# Refining a minibinder against a Paracoccus AhpD-family protein

The target is an alkylhydroperoxidase-like protein of the AhpD family from Paracoccus.

Target sequence: MTPRMTDHFDRTRTGYRALTGFEAALQAGPLEPKLLHLVKLRASQINGCAFCIQMHTAEALQDGETHLRLHMVAGWRDSPLFSDRERAALAWTEALTLIAQTGAPDADWQAVEAAFSPDERAWLTLAIGAINLWNRVQVGLRAPHAMGLPAERADAA

Starting binder sequence: SEAAKKELNRQAAAFMVRRYNSYLFMLRESVENGLSPDSIRRAYDQVIEQMRGLVRFVLADMEDEEERAEVRRIARERNRELRDIANQ

Computed backbone of the complex, before any changes:
């Protein structure tokens, strides 16, 4: 697959630095890393970002997540492997990632209210927005990334 | 401000370190899962190229020589670790 741009972060450096600053703030915030990995993975699956799926899977495993739980994230609604807190975050992730279709329903928000403090609710909502931004940049620009098989590399064939 | 600029530089460097750690993990897994030496070498080359760009990004607005030296030291160490994995 041929990248649409290969120099986008050089061209948007101040914006890209704001994004790295946001990631630092998220890491310093009240949401635990394993929860954030699930949020980021689920959004990335919905948005079809292979690099993002790869990266967030690796990060989750490094933080002690299991392969079984990661495989089951896509089917979280029918799985007993996720806590009420994790289920609320995953539902909100889906609701906001697909917001044009879902409208961010009250039931999903009520689950967030039950499982998260006000600070955590705000950070969770921002985190979901941010991962969707990263997904859109990566998928939309077909940005080059390591550990992937480029579709345009038909050289040896 | 100067304090805000230094904080943004630290945040960018932290992002770089997280990316190195993820690539180290993925390259180690690739070796453990028995990918061919040619595949491992290709993955390594891609990682080094991507990280070269990210290191350049981190250094671009960094004026403090001590901070710059630390970023370069980390990058050299992580690049060596990646190379060692790829050469197994």
């Amino acid at each position: 697959m041929t990248p649409r741009m290969t120099d986008h972060f050089d061209r948007t450096r101040t914006g890209y630095r704001a994004l790295t600053g946001f990631e630092a703030a998220l890491q310093a915030g009240p949401l635990e890393p394993k929860l954030l990995h699930l949020v980021k993975l689920r959004a990335s699956q919905i948005n079809g970002c292979a690099f993002c799926i790869q990266m967030h899977t690796a990060e989750a495993l490094q933080d002690g997540e299991t392969h079984l739980r990661l495989h089951m994230v896509a089917g979280w609604r029918d799985s007993p492997l996720f806590s009420d807190r994790e289920r609320a975050a995953l539902a909100w992730t889906e609701a906001l990632t697909l917001i044009a279709q879902t409208g961010a329903p009250d039931a999903d928000w009520q689950a967030v209210e039950a499982a998260f403090s006000p600070d955590e609710r705000a950070w969770l909502t921002l985190a979901i927005g941010a991962i969707n931004l990263w997904n859109r940049v990566q998928v939309g620009l077909r940005a080059p990334h390591a550990m992937g098989l480029p579709a345009e590399r038909a050289d040896a064939a | 401000s100067e304090a805000a600029k230094k904080e943004l530089n630290r945040q960018a460097a932290a992002f770089m370190v997280r990316r190195y750690n993820s690539y180290l993990f993925m390259l180690r897994e690739s070796v453990e899962n028995g990918l061919s030496p040619d595949s491992i070498r290709r993955a390594y080359d891609q990682v080094i190229e991507q990280m070269r760009g990210l290191v350049r990004f981190v250094l671009a607005d960094m004026e403090d020589e001590e901070e710059r030296a630390e970023v370069r030291r980390i990058a050299r160490e992580r690049n060596r670790e990646l190379r060692d994995i790829a050469n197994q």

All structures and binding outcomes here are computed predictions, not measurements.

## The second helix and the target's C-terminal loop

Round 1 makes the change Ser39Asp in the binder's second helix, where the serine has no lasting contact with the target. The change is computed to be favorable, and this design becomes the baseline. Asp39 makes no stable contact either, but binder Arg42 now rests on target Pro150, and binder Gln46 gains a hydrogen bond to the backbone of target Gly148. The benefit may be indirect, with the acid helping to position its neighbors.

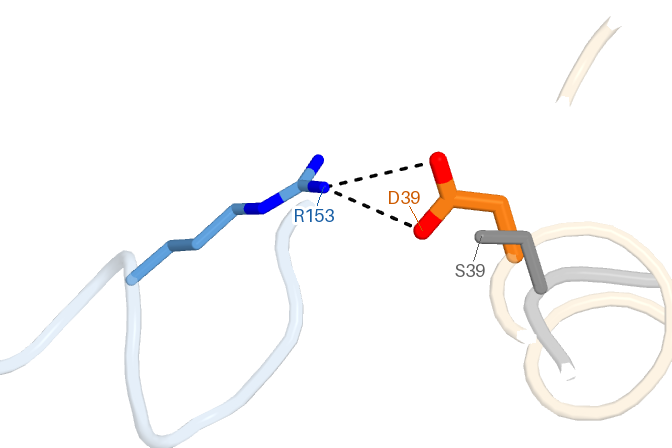
Ser39Asp and target Arg153, with the old side chain in gray, the new one in orange and the target in blue. Throughout, dashed lines are the polar contacts of just the one model drawn; some don't hold up in repeat predictions, and the text doesn't count them.

Round 2 combines Arg42Lys/Arg56Lys in the same helix. Arg42 lies against target Pro150, while Arg56 only grazes target Asp10. The pair is computed to be unfavorable and is dropped. Neither lysine keeps a contact. Since charge is preserved, arginine's reach or flat guanidinium group may matter, though at which position is unclear.

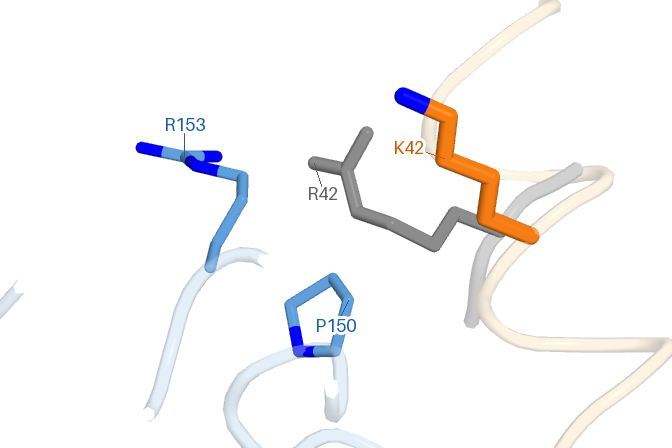
Arg42Lys with target Pro150 and Arg153.

## The first helix and its neighbors

Round 3 tries Arg18Gln in the binder's first helix. The arginine leans on target Gln27 and forms a salt bridge with target Glu59, but also sits near the like charge of target Lys40. Glutamine is computed to be unfavorable, so arginine stays. Gln18 hydrogen bonds to Gln27, but this neutral interaction probably cannot replace the attraction to Glu59.

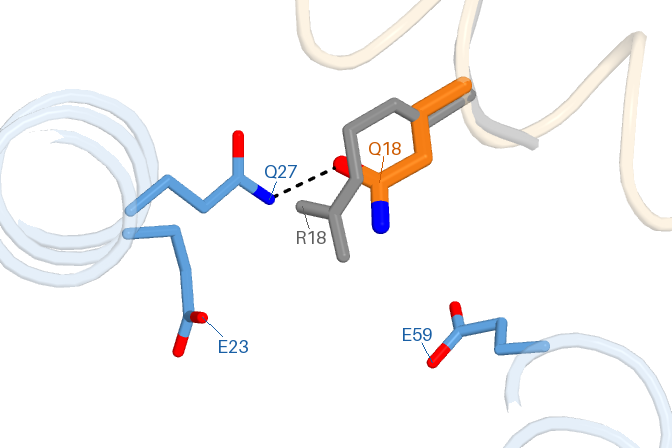
Arg18Gln with target Glu23, Gln27 and Glu59.

In round 4 the changes are Gln11Leu/Leu27Tyr/Val47Ala. Binder Gln11 covers target Gly21 and Ala24, Leu27 brushes target Met147, and Val47 sits against target Ala146 and Met147. The computed effect is strongly unfavorable, and the baseline stands. No reliable bound arrangement emerges. Enlarging one side chain beside Met147 while shrinking another could spoil the fit, but Leu11 may also contribute.

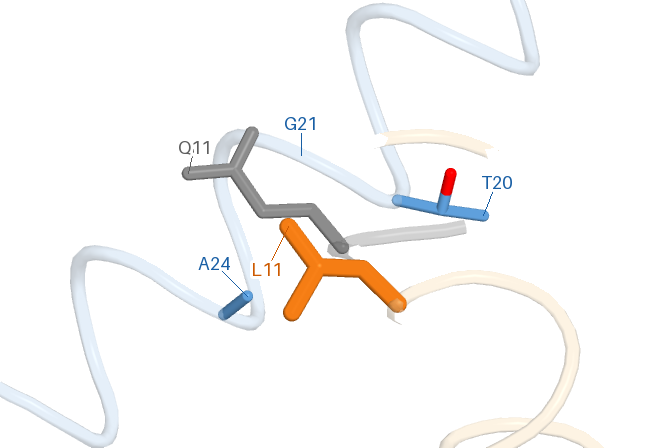
Gln11Leu with target Thr20, Gly21 and Ala24.

Round 5 introduces Arg19Lys/Tyr23Leu/Arg42Lys. Binder Arg19 lies along target Phe51 and Met55, Tyr23 touches target Met55, Ala146 and Met147, and Arg42 meets target Pro150. This set is computed to be highly unfavorable and is discarded. The binder cannot be placed with confidence. All three replacements remove flat groups from nonpolar target surfaces, a plausible cost that cannot be divided among them.

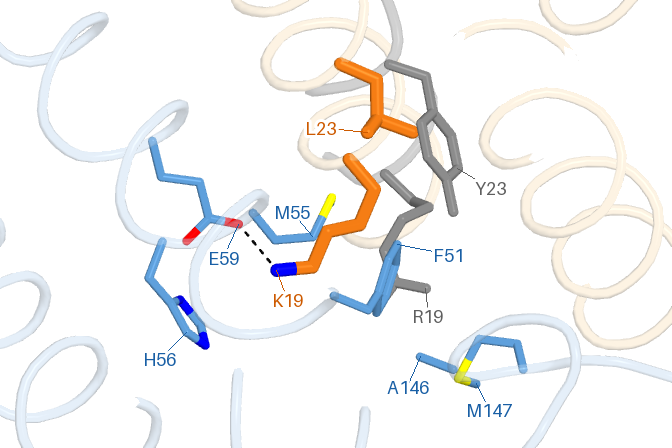
Tyr23Leu and Arg19Lys with target Phe51, Met55, His56, Glu59, Ala146 and Met147.

Round 6 tests Phe15Leu/Phe25Trp/Ala43Lys. Binder Phe15 contacts target Thr20 and Trp134, Phe25 nestles against target Ala58, Leu61 and Gln62, and Ala43 faces target Met147. Together the changes are computed to be very unfavorable, and none is kept. Here too the binding mode is uncertain. A lost aromatic ring, an enlarged one and a long charged chain beside Met147 are all possible causes.

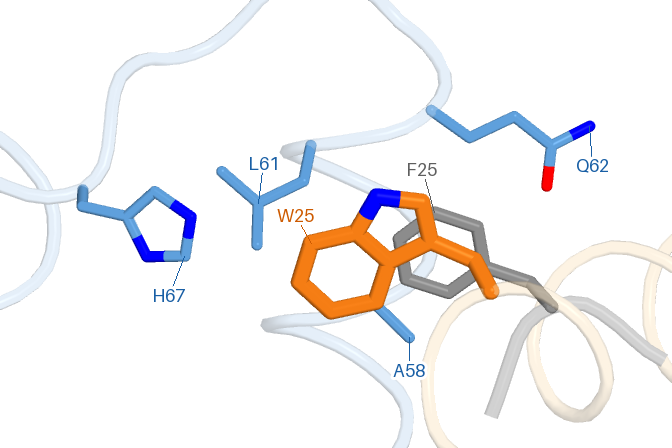
Phe25Trp with target Ala58, Leu61, Gln62 and His67.

Round 7 makes the single change Leu8Tyr, early in the first helix, where leucine rests on target Arg17. It is computed to be unfavorable, leaving the baseline as it was. Tyr8 still contacts Arg17, but binder Gln11 loses target Gly21 and binder Ala60 loses target Arg13. The bulky ring may nudge this end of the binder out of place.

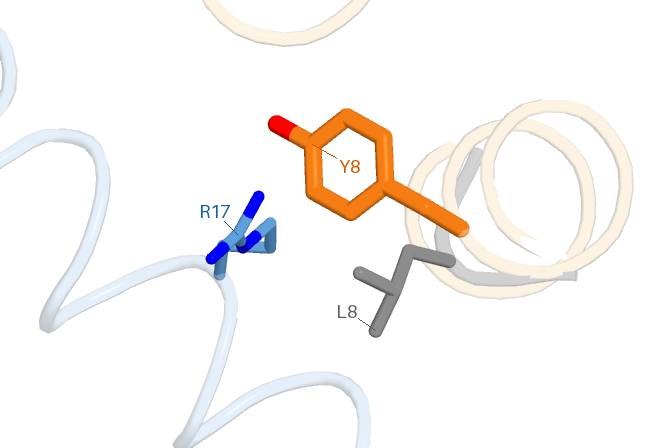
Leu8Tyr with target Arg17.

Round 8 returns to binder position 18 with Arg18Lys, replacing the arginine that touches target Gln27 and pairs with target Glu59. The change is computed to be neutral and is not adopted. Lys18 lies against Glu59 without a salt bridge and remains near target Lys40, while binder Tyr23 loses target Met55. A positive charge near Glu59 may be enough, even without a precise ion pair.

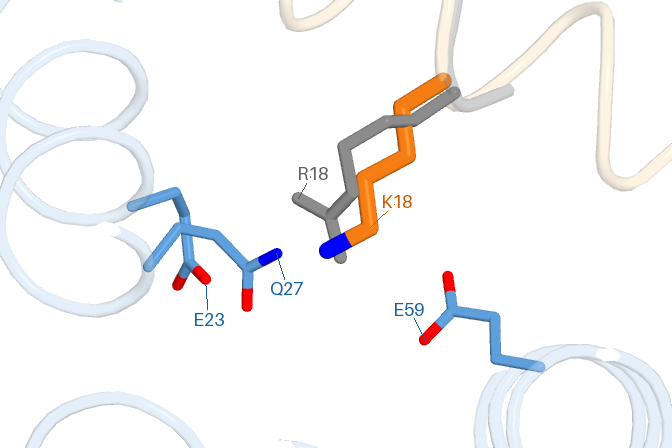
Arg18Lys with target Glu23, Gln27 and Glu59.

Round 9 replaces the same arginine, with its contacts to target Gln27 and Glu59, through Arg18Met. The computed result is unfavorable, and Arg18 remains. Methionine only skims Glu59. With two uncharged residues faring worse and lysine holding level, charge appears to count for more here than length alone.

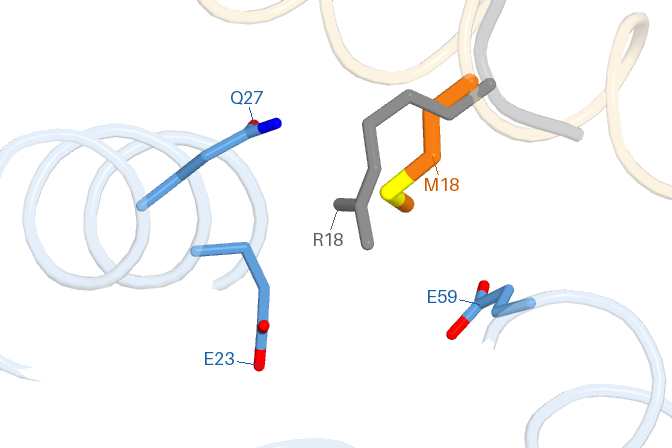
Arg18Met with target Glu23, Gln27 and Glu59.

Round 10 pairs Leu8Met/Ser22Thr in the first helix. Leu8 contacts target Arg17, while Ser22 lies at the fringe of target Met55, Ala58, Glu59 and Gln62. The pair is computed to be favorable, and both changes enter the baseline. Thr22 settles on Met55 and hydrogen bonds to Gln62, while Met8 touches Arg17 only lightly and binder Met26 loses Met55. Threonine's methyl and hydroxyl groups seem suited to this mixed surface, although neither change is tested alone.

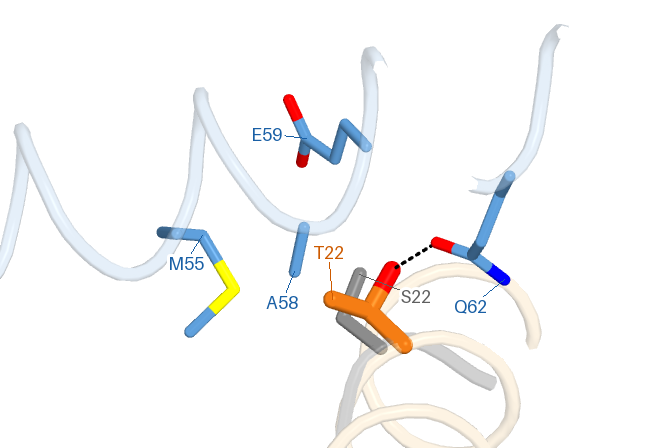
Ser22Thr with target Met55, Ala58, Glu59 and Gln62.

## Around the target's Arg13, Gln62 and Ala146

Round 11 brings Phe25Trp/Gln50Glu/Phe57Tyr. Binder Phe25 sits on target Ala58, Leu61 and Gln62. In the second helix, Gln50 touches target Ala146 and hydrogen bonds to the backbone of target Pro144, and Phe57 lies among target Phe9, Arg13, Tyr16, Arg17 and Thr20. The trio is computed to be strongly unfavorable and is set aside.

Trp25 keeps the same partners, Glu50 bonds to the Ala146 backbone instead, and Tyr57 gains backbone hydrogen bonds at Arg13 and Arg17 while losing Phe9 and Thr20. Binder Leu54 gains target Tyr16, but binder Leu27 and Asp61 lose their packing on target Met147 and Arg13, respectively. The added bonds may not repay the cost of burying more polar groups, but no single cause is established.

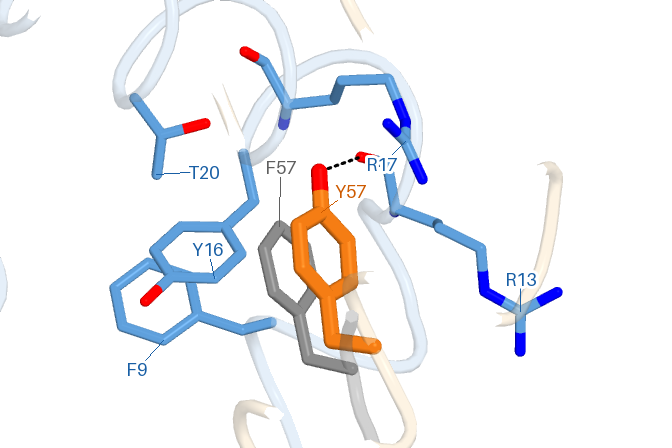
Phe57Tyr with target Phe9, Arg13, Tyr16, Arg17 and Thr20.

Round 12 tries Asn21Ser, at a first-helix residue linked to target Gln62 by a backbone hydrogen bond. The computed effect is about neutral, so the baseline keeps asparagine. Ser21 retains that bond and adds another to Gln62. The new bond may do little more than replace one with water.

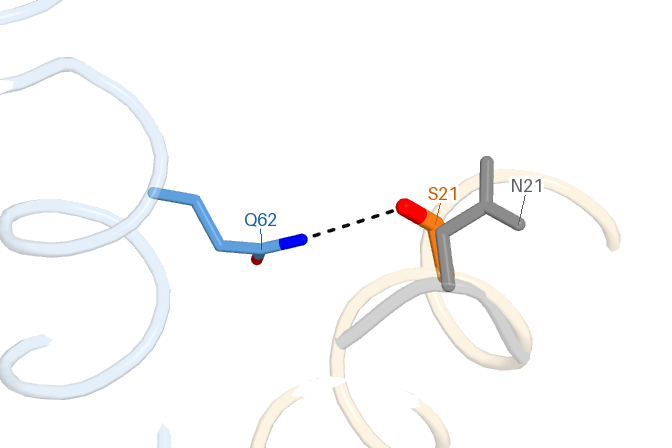
Asn21Ser with target Gln62.

Round 13 combines Leu27Ala/Ala60Leu. Binder Leu27 rests on target Met147, and Ala60, late in the second helix, on target Arg13. This pairing is computed to be unfavorable and goes no further. Leu60 still meets Arg13 and binder Thr22 gains packing on target Gln62, but Ala27 no longer reaches the target. Binder Arg42 also loses target Pro150, and binder Gln46 loses its bonds to the backbone of target Met147 and Gly148. A looser hold on this loop is a likely explanation.

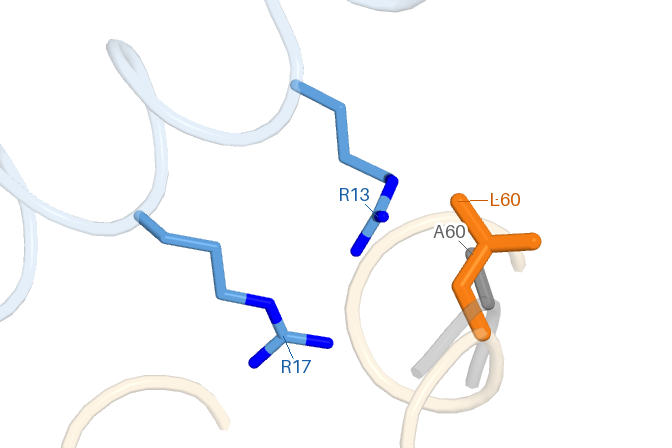
Ala60Leu with target Arg13 and Arg17.

Round 14 tests Gln50Val, replacing the binder glutamine that bonds to the backbone of target Pro144 and touches Ala146. Valine is computed to be unfavorable, and Gln50 stays. Val50 contacts target His145 and Ala146, and binder Val47 also gains Ala146, but the hydrogen bond is gone. This stretch of loop seems to prefer a long polar partner to extra nonpolar packing.

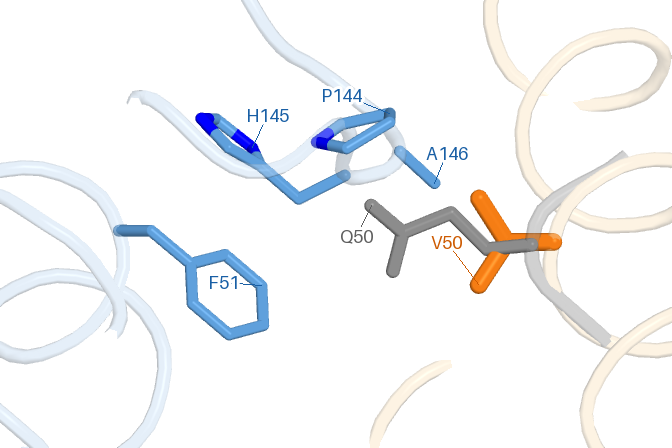
Gln50Val with target Phe51, Pro144, His145 and Ala146.

## The target's helical face and adjoining loop

Round 15 makes Gln11Glu/Arg18Lys/Asn21Ser in the first helix. Gln11 covers target Gly21 and Ala24, Arg18 now touches and hydrogen bonds to target Gln27, and Asn21 has its backbone bond with target Gln62. The combination is computed to be favorable and becomes the baseline.

Glu11 keeps the same contacts, Lys18 grazes target Gln27 and Glu59, and Ser21 adds a bond to Gln62. Binder Thr22 gains packing on target Ala58 and Gln62, and binder Asp39 reaches target Leu149, although binder Tyr23 loses target Met147. Lys18 and Ser21 were each neutral alone, so the gain may come from Glu11 or from the changes acting together.

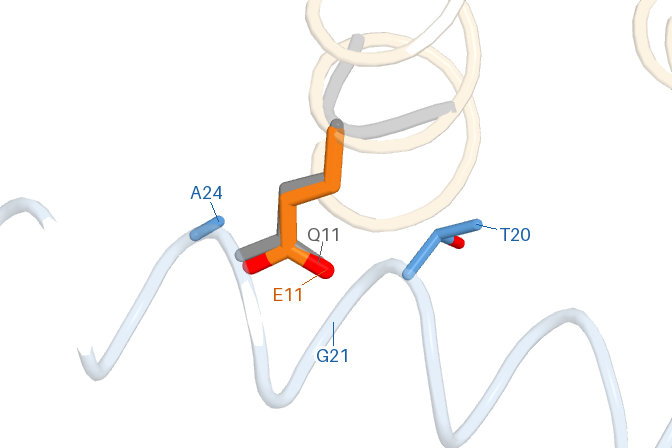
Gln11Glu with target Thr20, Gly21 and Ala24.

Round 16 introduces Met26Ile/Gln46Pro/Gln50Asn. Binder Met26 spans target Gln54, Ala58 and Met147. Binder Gln46 lies along target Ala146 to Gly148, bonding to the backbone of Met147 and Gly148, while Gln50 touches Ala146 and bonds to Pro144. The computed outcome is very unfavorable, and the baseline holds.

Ile26 misses Met147, Pro46 has no stable contact, and Asn50 only brushes target Phe51. Binder Leu27 also loses Met147, and Thr22 loses its packing on target Ala58 and Gln62. The shorter side chains apparently release the loop, and proline may distort the second helix.

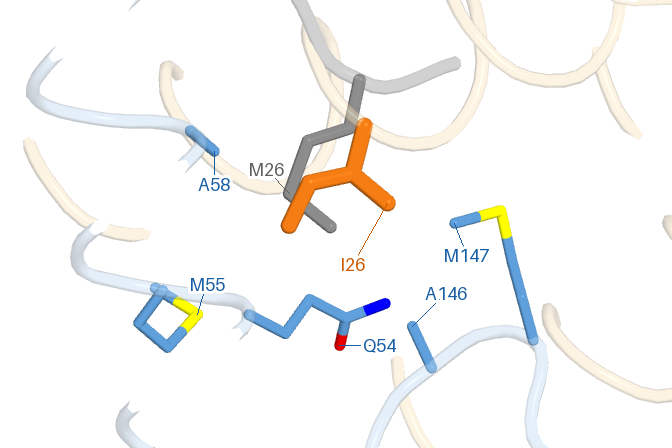
Met26Ile with target Gln54, Met55, Ala58, Ala146 and Met147.

Round 17 tries Ser21Tyr/Thr22Leu/Val47Phe. Binder Ser21 and Thr22 both hydrogen bond to target Gln62, Thr22 also contacts target Met55 and Ala58, and Val47 meets target Met147. These changes are computed to be highly unfavorable and are left behind.

The binder shifts. Tyr21 keeps only the backbone bond, Leu22 lies on target Met55, Ala58 and Glu59, and Phe47 finds no lasting partner. Binder Gln50 gains target Phe51, but binder Tyr23 loses target Met55 and Ala146, and binder Met26 loses Met147. The three larger side chains together probably exceed the available space.

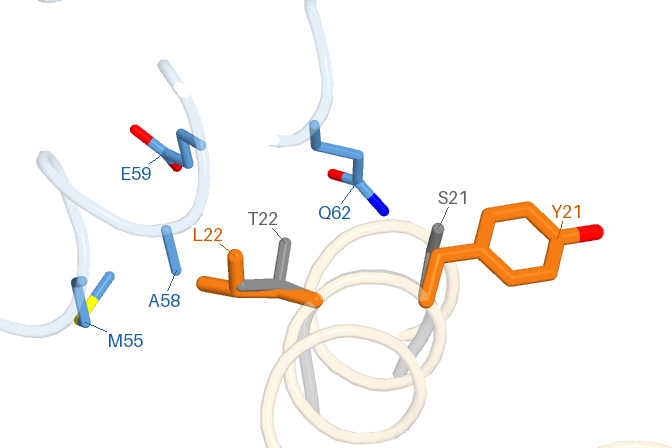
Thr22Leu and Ser21Tyr with target Met55, Ala58, Glu59 and Gln62.

Round 18 tests Ala12Leu/Phe25Tyr/Val58Ile. Binder Ala12 skims target Arg17 and Thr20, Phe25 contacts target Ala58, Leu61 and Gln62, and Val58 has a backbone hydrogen bond with Arg17. The set is computed to be strongly unfavorable, so the baseline is unchanged.

Again the binder moves. Tyr25 keeps its partners, Leu12 grazes target Thr20, Gly21 and Ala24, and binder residues 8, 9 and 58 all lose Arg17. Binder Glu11 trades target Gly21 for Ala28, and new contacts form with target Ala24 and Gln27. Added bulk may push the first helix along the target, though the responsible change is not isolated.

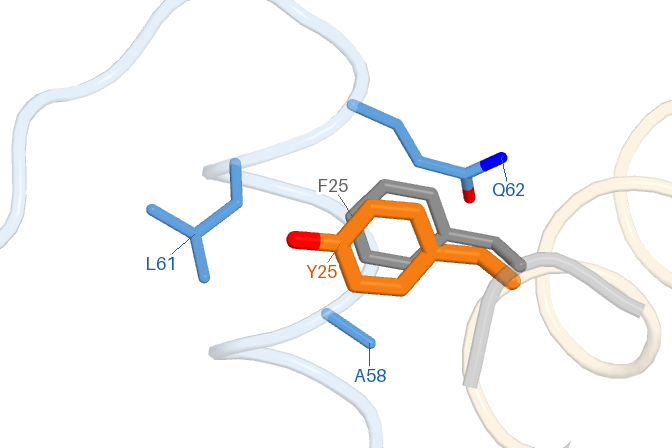
Phe25Tyr with target Ala58, Leu61 and Gln62.

## The interface as a whole

The best design comes from round 15 and carries Leu8Met/Gln11Glu/Arg18Lys/Asn21Ser/Ser22Thr/Ser39Asp. It is computed to be far more favorable than the starting binder, with a confidently predicted interface.

Final binder sequence: SEAAKKEMNREAAAFMVKRYSTYLFMLRESVENGLSPDDIRRAYDQVIEQMRGLVRFVLADMEDEEERAEVRRIARERNRELRDIANQ

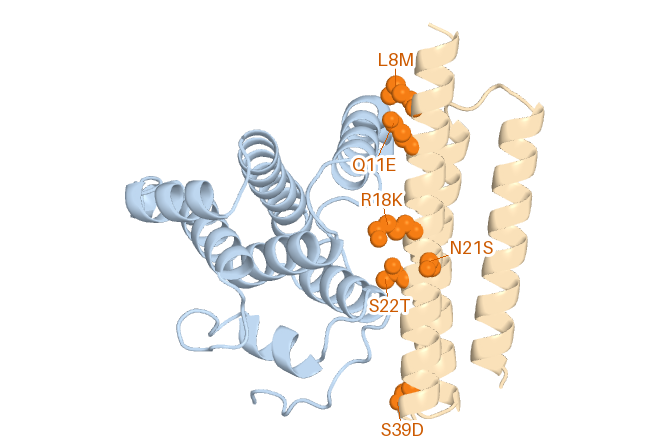
The final complex, with the target in pale blue, the binder in pale orange and the side chains that differ from the start as orange spheres.

On the target helix running from Phe51 to Gln62, the predictions favor close packing by binder Arg19, Tyr23, Phe25 and Met26, with small hydroxyl-bearing residues at 21 and 22 bonding to target Gln62. Binder position 18, near target Glu59, does best with a positive charge.

At the target's C-terminal loop, they favor nonpolar cover for Met147 from binder Met26, Leu27, Ala43 and Val47, long amide side chains at 46 and 50 to reach the loop's backbone, and aspartate at 39. On the target helix bearing Arg13 and Arg17, they favor keeping binder Phe15 and Phe57 for aromatic packing, Asn9 for a hydrogen bond and Asp61 for salt bridges, with methionine at 8 and glutamate at 11.

The predictions disfavor tyrosine at binder position 8, uncharged residues at 18 and valine at 50. Combinations that enlarge Phe25 or reshape the side chains around target Met147 also fare poorly, although their individual changes remain untested. Overall, the predictions favor modest substitutions that preserve the existing packing and the hydrogen bonds to the loop.